# An antibody Fv against heat shock protein family B member 2

The target was small heat shock protein family B member 2, with this sequence: PSALRPPSWRDRGASELRLSEGKFQAFLDVSHFTPDEVTVRTVDNLLEVSARHPQRLDRHGFVSREFCRTYVLPADVDPWRVRAALSHDGILNLEAPR

The starting antibody Fv had these heavy and light chains: VH: EVQLVESGGGLVQPGGSLRLSCAASGFTSSNNATHWVRQAPGKGLEWVAGIYPKYGSTYYADSVKGRFTISADTSKNTAYLQMNSLRAEDTAVYYCARSAGYSVSYFAYWGQGTLVTVSS VL: DIQMTQSPSSLSASVGDRVTITCRASQFNPLSLPAWYQQKPGKAPKLLIYGADTLQSGVPSRFSGSGSGTDFTLTISSLQPEDFATYYCQQAWYGIYTFGQGTKVEIK

Modelled complex:
């Protein structure tokens, strides 16, 4: 029903996008990866995040992971001014001035 | 206070092996990556290898891949660099370095270095 | 595959001079903007600037960093006697770390 709130972005979509008057922001859950396993680059107005880790032991066996997520930057964002930071709880914060 | 202390340098013949140690103290987090950076006499800095303690993930410069092995013993807060098949061009001061935190990619902490000389 | 090209390789300057050192990365990496280090003979490198433009704690304010994309600059606004040293830029990409070749700043 329309009255139910969806789970947080970490539970449903692994990403949140916030656009304000002066700032582009994106949040992406990369908690399964170490910092050196995450790559961020820009190609024109595309902001690409990719990550890969080799097979690892977990409590159920072995797992490897790979993903790529691409954001389309707004026209008023200079791709060269994008900055990224990774928190200790595994959230990638992408931001740029507008 | 944070300290990194390297040991194990010395004189070794070409083709020989040597193991360097980097003892860390004063860090509040066990997740900091540990790196080795070397500097040949009169030359610039060259990153050699790095290890992330959480999963033991290791990374190597192409110049040492297959010959050097980085490892860590987290119970002793110590990282190691096993250097095999040493060549004259491996002669350098070897620094141990660490990032300031889990997700940073610059070296906030440095040891004073240990000299490795590879010579007949 | 990040390469860091630093310019100039050396320079001579007098106390009080403004000194500018440049660093060009072969690829843009928004996750790891460059850091700058100072190294004096016989000593370990010392971090000066990280994230392209953030001054490390305890570093004098005459040091500043700037730049974006692939072009970055370290500036010393008024050179002091203790600033004669070699300076390195550094960046990381996908687990690999790369330094520029260094810029030696010498007394004129």
């Amino acid at each position: 029903p329309s009255a139910l709130r969806p789970p947080s972005w970490r539970d449903r979509g692994a990403s949140e996008l916030r656009l304000s008057e002066g700032k582009f922001q994106a949040f992406l859950d990369v908690s399964h990866f170490t910092p050196d396993e995450v790559t961020v680059r820009t190609v024109d107005n595309l902001l690409e995040v990719s990550a890969r880790h080799p097979q690892r032991l977990d409590r159920h066996g072995f797992v490897s992971r790979e993903f790529c997520r691409t954001y389309v930057l707004p026209a008023d964002v200079d791709p060269w001014r994008v900055r990224a930071a990774l928190s200790h709880d595994g959230i990638l914060n992408l931001e740029a001035p507008r | 206070e944070v300290q990194l202390v390297e040991s194990g340098g010395g004189l070794v013949q070409p083709g020989g092996s040597l193991r360097l140690s980097c003892a860390a103290s004063g860090f509040t987090s066990s997740n900091n990556a540990t790196h080795w950076v070397r500097q040949a006499p009169g030359k610039g800095l060259e990153w050699v290898a790095g290890i992330y303690p959480k999963y033991g993930s290791t990374y190597y410069a192409d110049s040492v891949k297959g010959r050097f092995t980085i490892s860590a013993d987290t119970s002793k807060n110590t990282a190691y660099l096993q250097m095999n098949s040493l060549r004259a061009e491996d002669t350098a001061v070897y620094y141990c370095a660490r990032s300031a935190g889990y997700s940073v990619s610059y070296f906030a902490y440095w040891g004073q270095g240990t000299l490795v000389t590879v010579s007949s | 595959d990040i390469q860091m090209t630093q310019s100039p390789s050396s320079l001579s300057a007098s106390v009080g001079d403004r000194v500018t050192i440049t660093c060009r990365a072969s690829q843009f990496n928004p996750l790891s903007l460059p850091a700058w280090y100072q190294q004096k003979p016989g000593k370990a490198p010392k971090l000066l600037i990280y994230g392209a433009d953030t001054l490390q704690s305890g570093v004098p304010s005459r040091f500043s960093g700037s730049g974006s994309g692939t072009d970055f600059t370290l500036t010393i606004s008024s050179l002091q006697p203790e600033d004669f040293a070699t300076y390195y830029c550094q960046q990381a990409w996908y687990g690999i770390y790369t330094f520029g070749q260094g810029t030696k700043v010498e007394i004129k």

Residues are numbered sequentially along each chain shown. All structures and binding outcomes were computed, and none was measured.

The site spanned the target strands V38–V40 and R83–S87, the short helices bearing P35, D36 and W80, and loop residues including T34, R56 and H88. The heavy chain faced T34–D36, R56 and L86–H88, while the light chain covered D36, V38–V40 and W80–A85. Each trial mutated the incumbent, the best design up to that point.

## The aromatic contacts and neighboring loops

In trial 1, as a result of heavy-chain Y55N/Y102V, predicted affinity fell. Y55 in CDR-H2 had rested against target T34 and R56, and Y102 in CDR-H3 against P35 and H88. The smaller asparagine only grazed T34, and the valine only A85–S87. The pose shifted, and new CDR-H3 backbone hydrogen bonds apparently did not compensate for the lost aromatic surface.

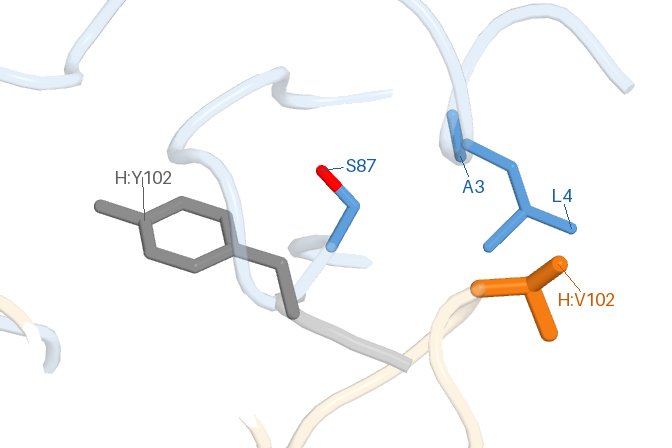
Heavy-chain Y102V near target A3, L4 and S87, with the old binder laid onto the new pose (old side chain gray, new one orange, target residues blue). Each close-up shows one of several predicted models, with close polar atoms joined by dashes; only those that persist from model to model count as bonds in the text.

The trial 2 variant, heavy-chain Y55T with light-chain F28V, was a much weaker predicted binder than the incumbent. F28 in CDR-L1 had lain against target W80. Short, branched side chains probably could not match the reach of either ring, although the complex was too uncertain to show this.

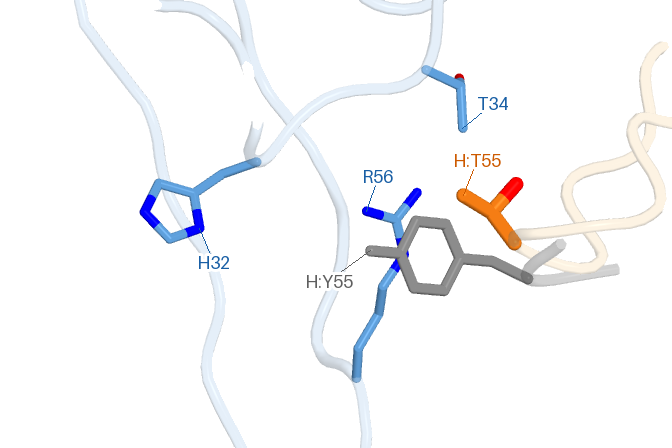
Heavy-chain Y55T laid onto the earlier pose, near target H32, T34 and R56.

Benchmarked against the incumbent, light-chain F28W/P30M ranked lower for predicted binding in trial 3. P30 had nestled against target V40, V82 and R83, with a backbone hydrogen bond to A84. No reliable pose emerged. Losing proline's rigidity might have loosened the loop, but the two mutations could not be separated.

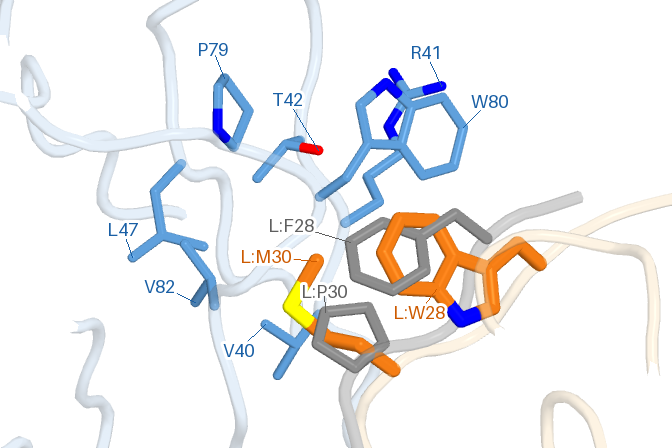
Light-chain F28W/P30M near target V40, W80 and V82.

When heavy-chain N31G/G101S was made in trial 4, predicted binding went up. Neither position, in CDR-H1 and CDR-H3 respectively, touched the target steadily before or after, so altered loop flexibility was one possible cause. Elsewhere, heavy-chain Y59 gained a hydrogen bond to target T34, and light-chain Y94 and G95 gained bonds to R52 and D36, while light-chain G69 lost its bond to W80. Both mutations were carried forward.

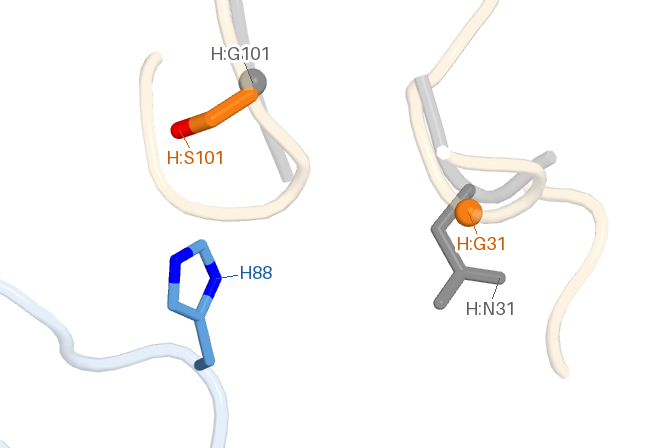
Heavy-chain N31G/G101S near target H88.

## The hydrophobic strands and their charged borders

The light-chain P30W/L31F mutant of trial 5 was expected to bind less avidly than the incumbent. L31 had covered target V38, V40, A84 and A85. In a different pose, the phenylalanine took over roughly proline's former place, while the tryptophan reached toward P35, L86 and L92. The extra bulk found hydrophobic partners, but position 30 no longer bonded to the A84 backbone.

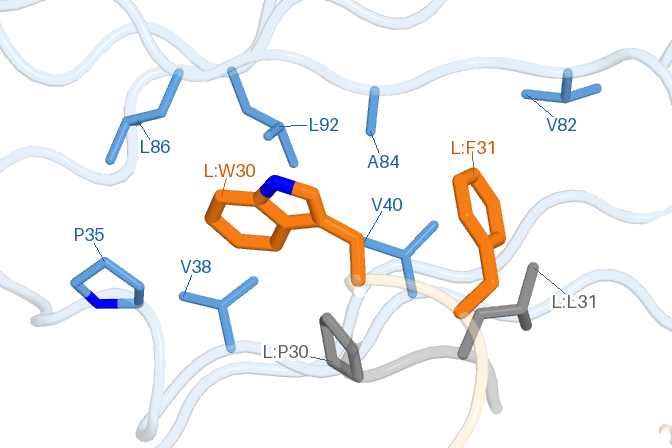
Light-chain P30W/L31F near target V38, V40, V82 and A84, with the old binder laid onto the new pose.

With heavy-chain Y102F and light-chain F28V in trial 6, much of the predicted affinity was lost. The first removed only a hydroxyl from the ring against target P35, and the second removed the ring against W80. The latter looked more disruptive, but no dependable structure was available to check.

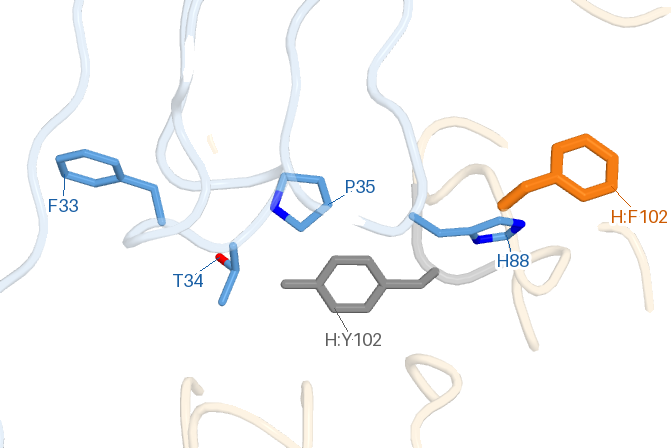
Heavy-chain Y102F laid onto the earlier pose, near target T34, P35 and H88.

The trial 7 variant, heavy-chain Y55S with light-chain D53W/Y94H/G95R, was a far weaker predicted binder and could not be placed reliably. Besides shrinking Y55, it removed the salt bridge from D53 in CDR-L2 to target R83. In CDR-L3, it replaced Y94, which had touched target E37 and T39 and bonded to R52, and G95, whose backbone had bonded to D36. Any of these could have contributed.

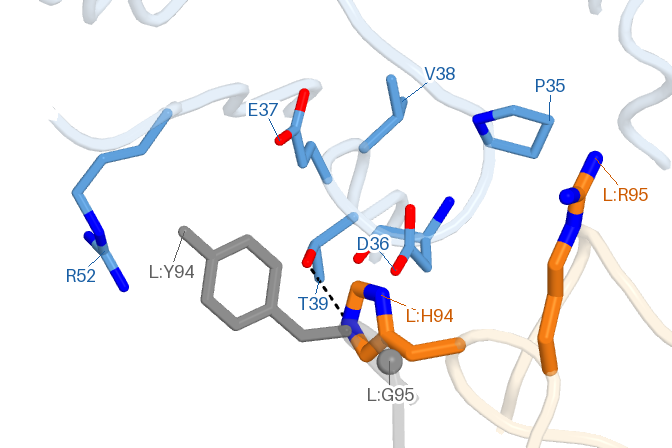
Light-chain Y94H/G95R near target D36, E37, T39 and R52.

In trial 8, heavy-chain Y52R with light-chain L31F ranked far below the incumbent for predicted binding. Y52 in CDR-H2 had lain along target T34–D36 and hydrogen-bonded to D36. Arginine could in principle pair with that aspartate, but it lacked the ring, and phenylalanine may have crowded the strands beneath L31. The pose remained unresolved.

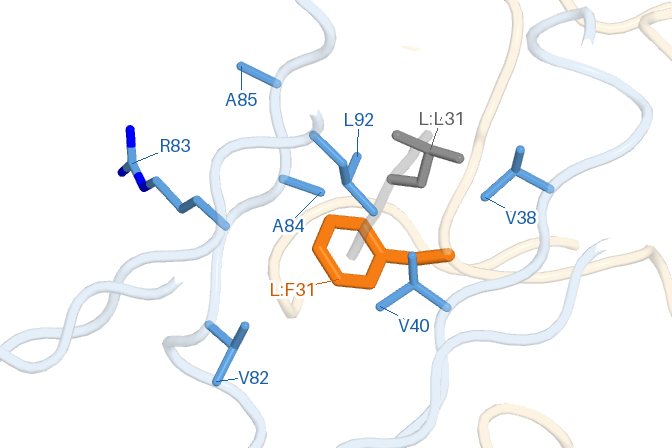
Light-chain L31F near target V38, V40, A84 and A85.

When trial 9 introduced heavy-chain Y102D and light-chain L33R, predicted binding dropped sharply, leaving no trustworthy pose. Aspartate offered little to nonpolar target P35, where the tyrosine had sat. L33 in CDR-L1 had leaned on target R83, so an arginine there plausibly brought like charges together.

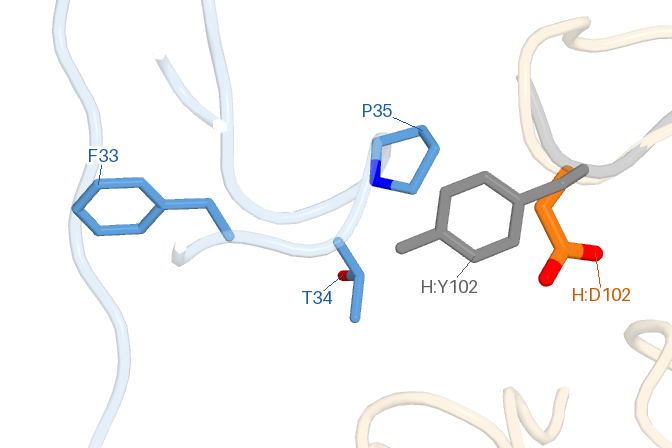
Heavy-chain Y102D laid onto the earlier pose, near target F33, T34 and P35.

The trial 10 mutant, heavy-chain Y52K with light-chain F28W/L31W/W93D, was expected to bind far less avidly than the incumbent. It removed the rings against target T34–D36 and T39, and enlarged the side chains facing W80 and V40. Without a credible complex, the loss could not be assigned to any one mutation.

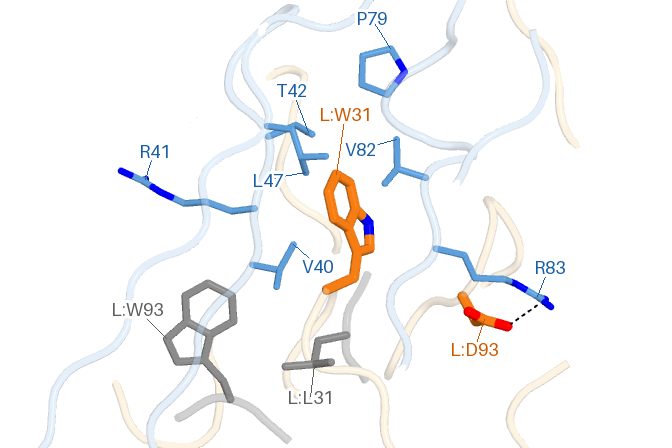
Light-chain L31W/W93D near target V40, V82 and R83.

As a result of light-chain P30L/Y94S in trial 11, predicted affinity fell steeply. Leucine kept the hydrophobic character beside target V40 and V82 but not proline's backbone constraint, and serine was probably too short to reach R52. The uncertain pose left both explanations tentative.

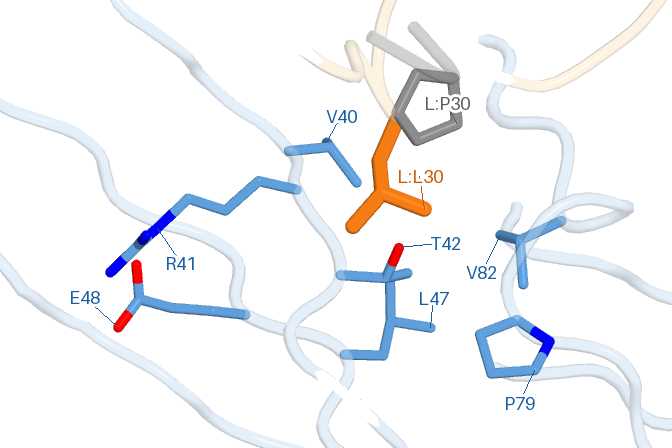
Light-chain P30L laid onto the earlier pose, near target V40, T42 and V82.

The trial 12 variant, heavy-chain Y55D with light-chain G51K, was a much weaker predicted binder, with no settled pose. Aspartate might have attracted target R56, but it gave up the tyrosine's broad contact there and at T34. G51 in CDR-L2 had just brushed target R83, where lysine would add bulk and possibly repulsion.

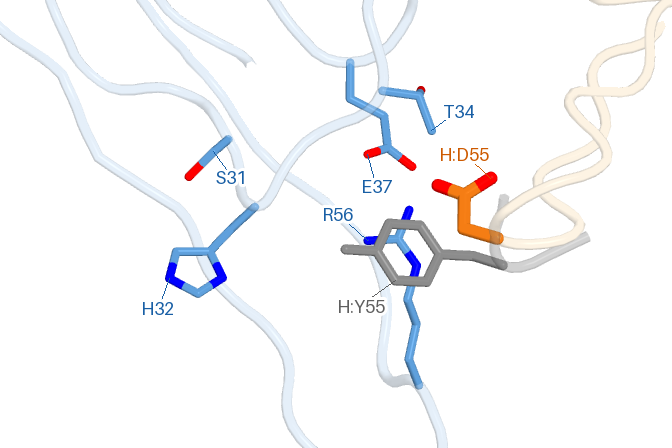
Heavy-chain Y55D laid onto the earlier pose, near target T34, E37 and R56.

## The surface from P35 to H88 and the W80 flank

In trial 13, heavy-chain S29F/N32L with light-chain Y94R/G95Q ranked above the incumbent for predicted binding. Neither CDR-H1 position made steady contact before or after. R94 gave up the tyrosine's bonds to target R52 and only skimmed T39, while Q95 traded a backbone bond to D36 for packing against it.

Elsewhere, heavy-chain K54 reached target T34, heavy-chain Y59 bonded to D36, and light-chain G69 regained its bond to W80. Heavy-chain Y52 lost its contacts with T34 and P35 and its bond to D36. These exchanges did not clearly explain the gain. All four mutations were kept.

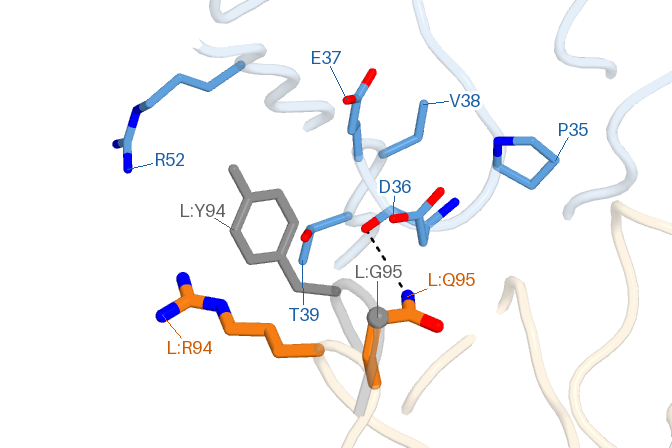
Light-chain Y94R/G95Q near target D36, T39 and R52.

When heavy-chain A33I and light-chain F28W were made in trial 14, predicted binding rose. The isoleucine lightly touched target P35, where alanine had made no steady contact, and the tryptophan presented a larger ring to W80. The pose shifted, bringing heavy-chain L32 and the S30 backbone onto target H88, while heavy-chain Y102 left P35. Both mutations joined the incumbent. Since F28W had also appeared in two losing variants, the gain could not be credited to it alone.

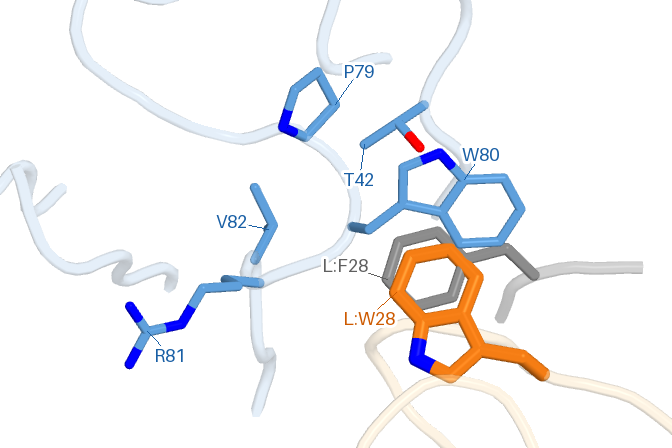
Light-chain F28W near target P79, W80 and V82.

The light-chain N29S/L31M mutant of trial 15 was expected to bind much less avidly than the incumbent. N29 had hydrogen-bonded to the target V40 backbone, whereas the shorter serine made no steady contact. In a different pose, methionine kept V40 and A84 but left A85 for V82 and R83. CDR-L1 seemed to have lost its alignment on the strands.

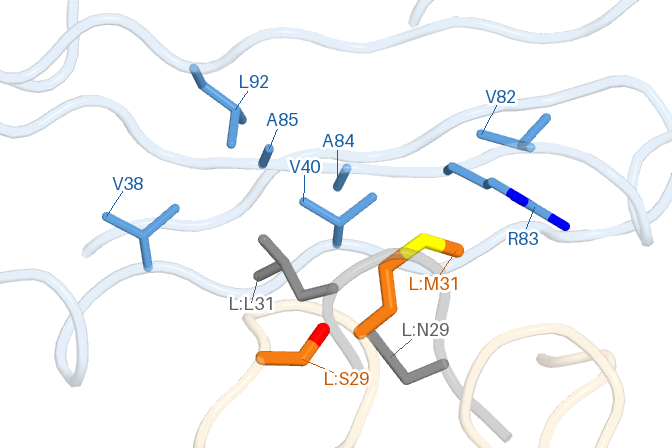
Light-chain N29S/L31M near target V40, V82, A84 and A85.

With heavy-chain S103Y and light-chain R94Q in trial 16, predicted affinity declined greatly, and the complex became uncertain. S103 had only skirted target A85–S87, and R94 had skirted D36 and T39. Such light contacts explained little, though tyrosine may have lacked room and glutamine removed a positive charge near D36.

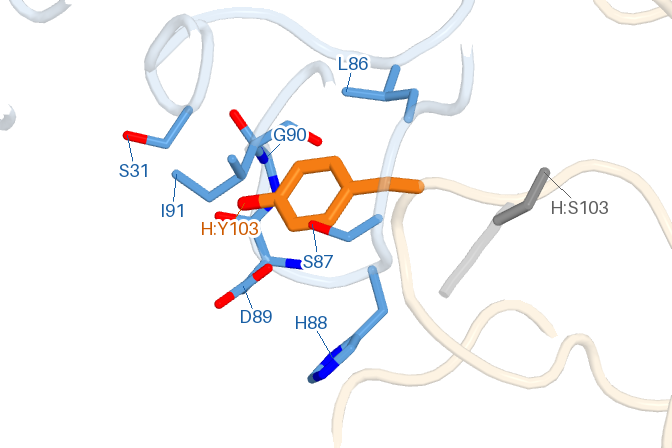
Heavy-chain S103Y laid onto the earlier pose, near target L86, S87 and H88.

The trial 17 variant, heavy-chain Y102A with light-chain W28F, was a far weaker predicted binder than the incumbent. Alanine grazed target A85–S87 as tyrosine had, and phenylalanine still met W80, but heavy-chain S30 lost its backbone bond to H88. The size of the loss was not evident from these contacts. Y102 might have supported the surrounding loops, or the larger ring at W80 might have mattered.

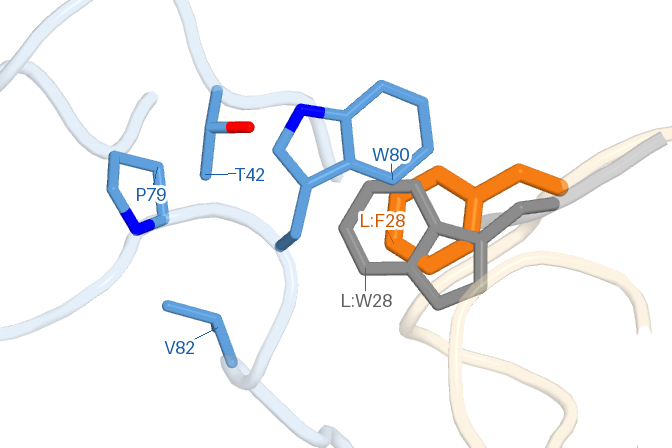
Light-chain W28F near target T42, P79, W80 and V82.

## The whole interface

The best design came from trial 14 and carried heavy-chain S29F/N31G/N32L/A33I/G101S and light-chain F28W/Y94R/G95Q. It ranked far above the start for predicted binding, with a confidently modelled interface.

Its sequences were: VH: EVQLVESGGGLVQPGGSLRLSCAASGFTFSGLITHWVRQAPGKGLEWVAGIYPKYGSTYYADSVKGRFTISADTSKNTAYLQMNSLRAEDTAVYYCARSASYSVSYFAYWGQGTLVTVSS VL: DIQMTQSPSSLSASVGDRVTITCRASQWNPLSLPAWYQQKPGKAPKLLIYGADTLQSGVPSRFSGSGSGTDFTLTISSLQPEDFATYYCQQAWRQIYTFGQGTKVEIK

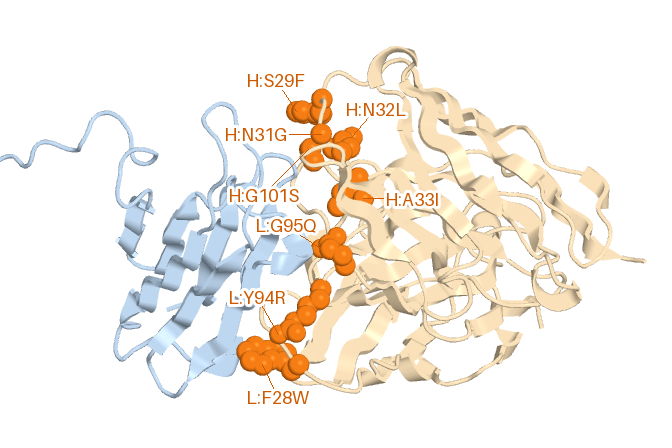
The final complex, with the target pale blue, the binder pale orange and the side chains that differ from the start as orange spheres.

Because mutations always came in groups, the preferences at single positions remained inferences. On the light chain, the predictions favored a large aromatic at position 28 against target W80, N29 bonded to the V40 backbone, and compact, hydrophobic P30 and L31 over V40 and V82–A85. Target R83 was best served by nonpolar L33, small G51 and acidic D53, and P35 and D36 accommodated the neutral, polar Q95.

On the heavy chain, they favored tyrosines at 52, 55 and 59 around target T34–D36 and R56. Hydrophobic F29 and L32 flanked target H88, which also bonded to the backbones of S30 and S101, while V104 covered P35 and bonded to the L86 backbone. Heavy-chain Y102 appeared worth keeping despite its slight final contact.

The predictions disfavored variants that shrank the contacting aromatics, replaced light-chain P30 or L31, or placed positive charge beside target R83. They favored preserving those central contacts while varying loop positions that had little direct contact, especially in CDR-H1.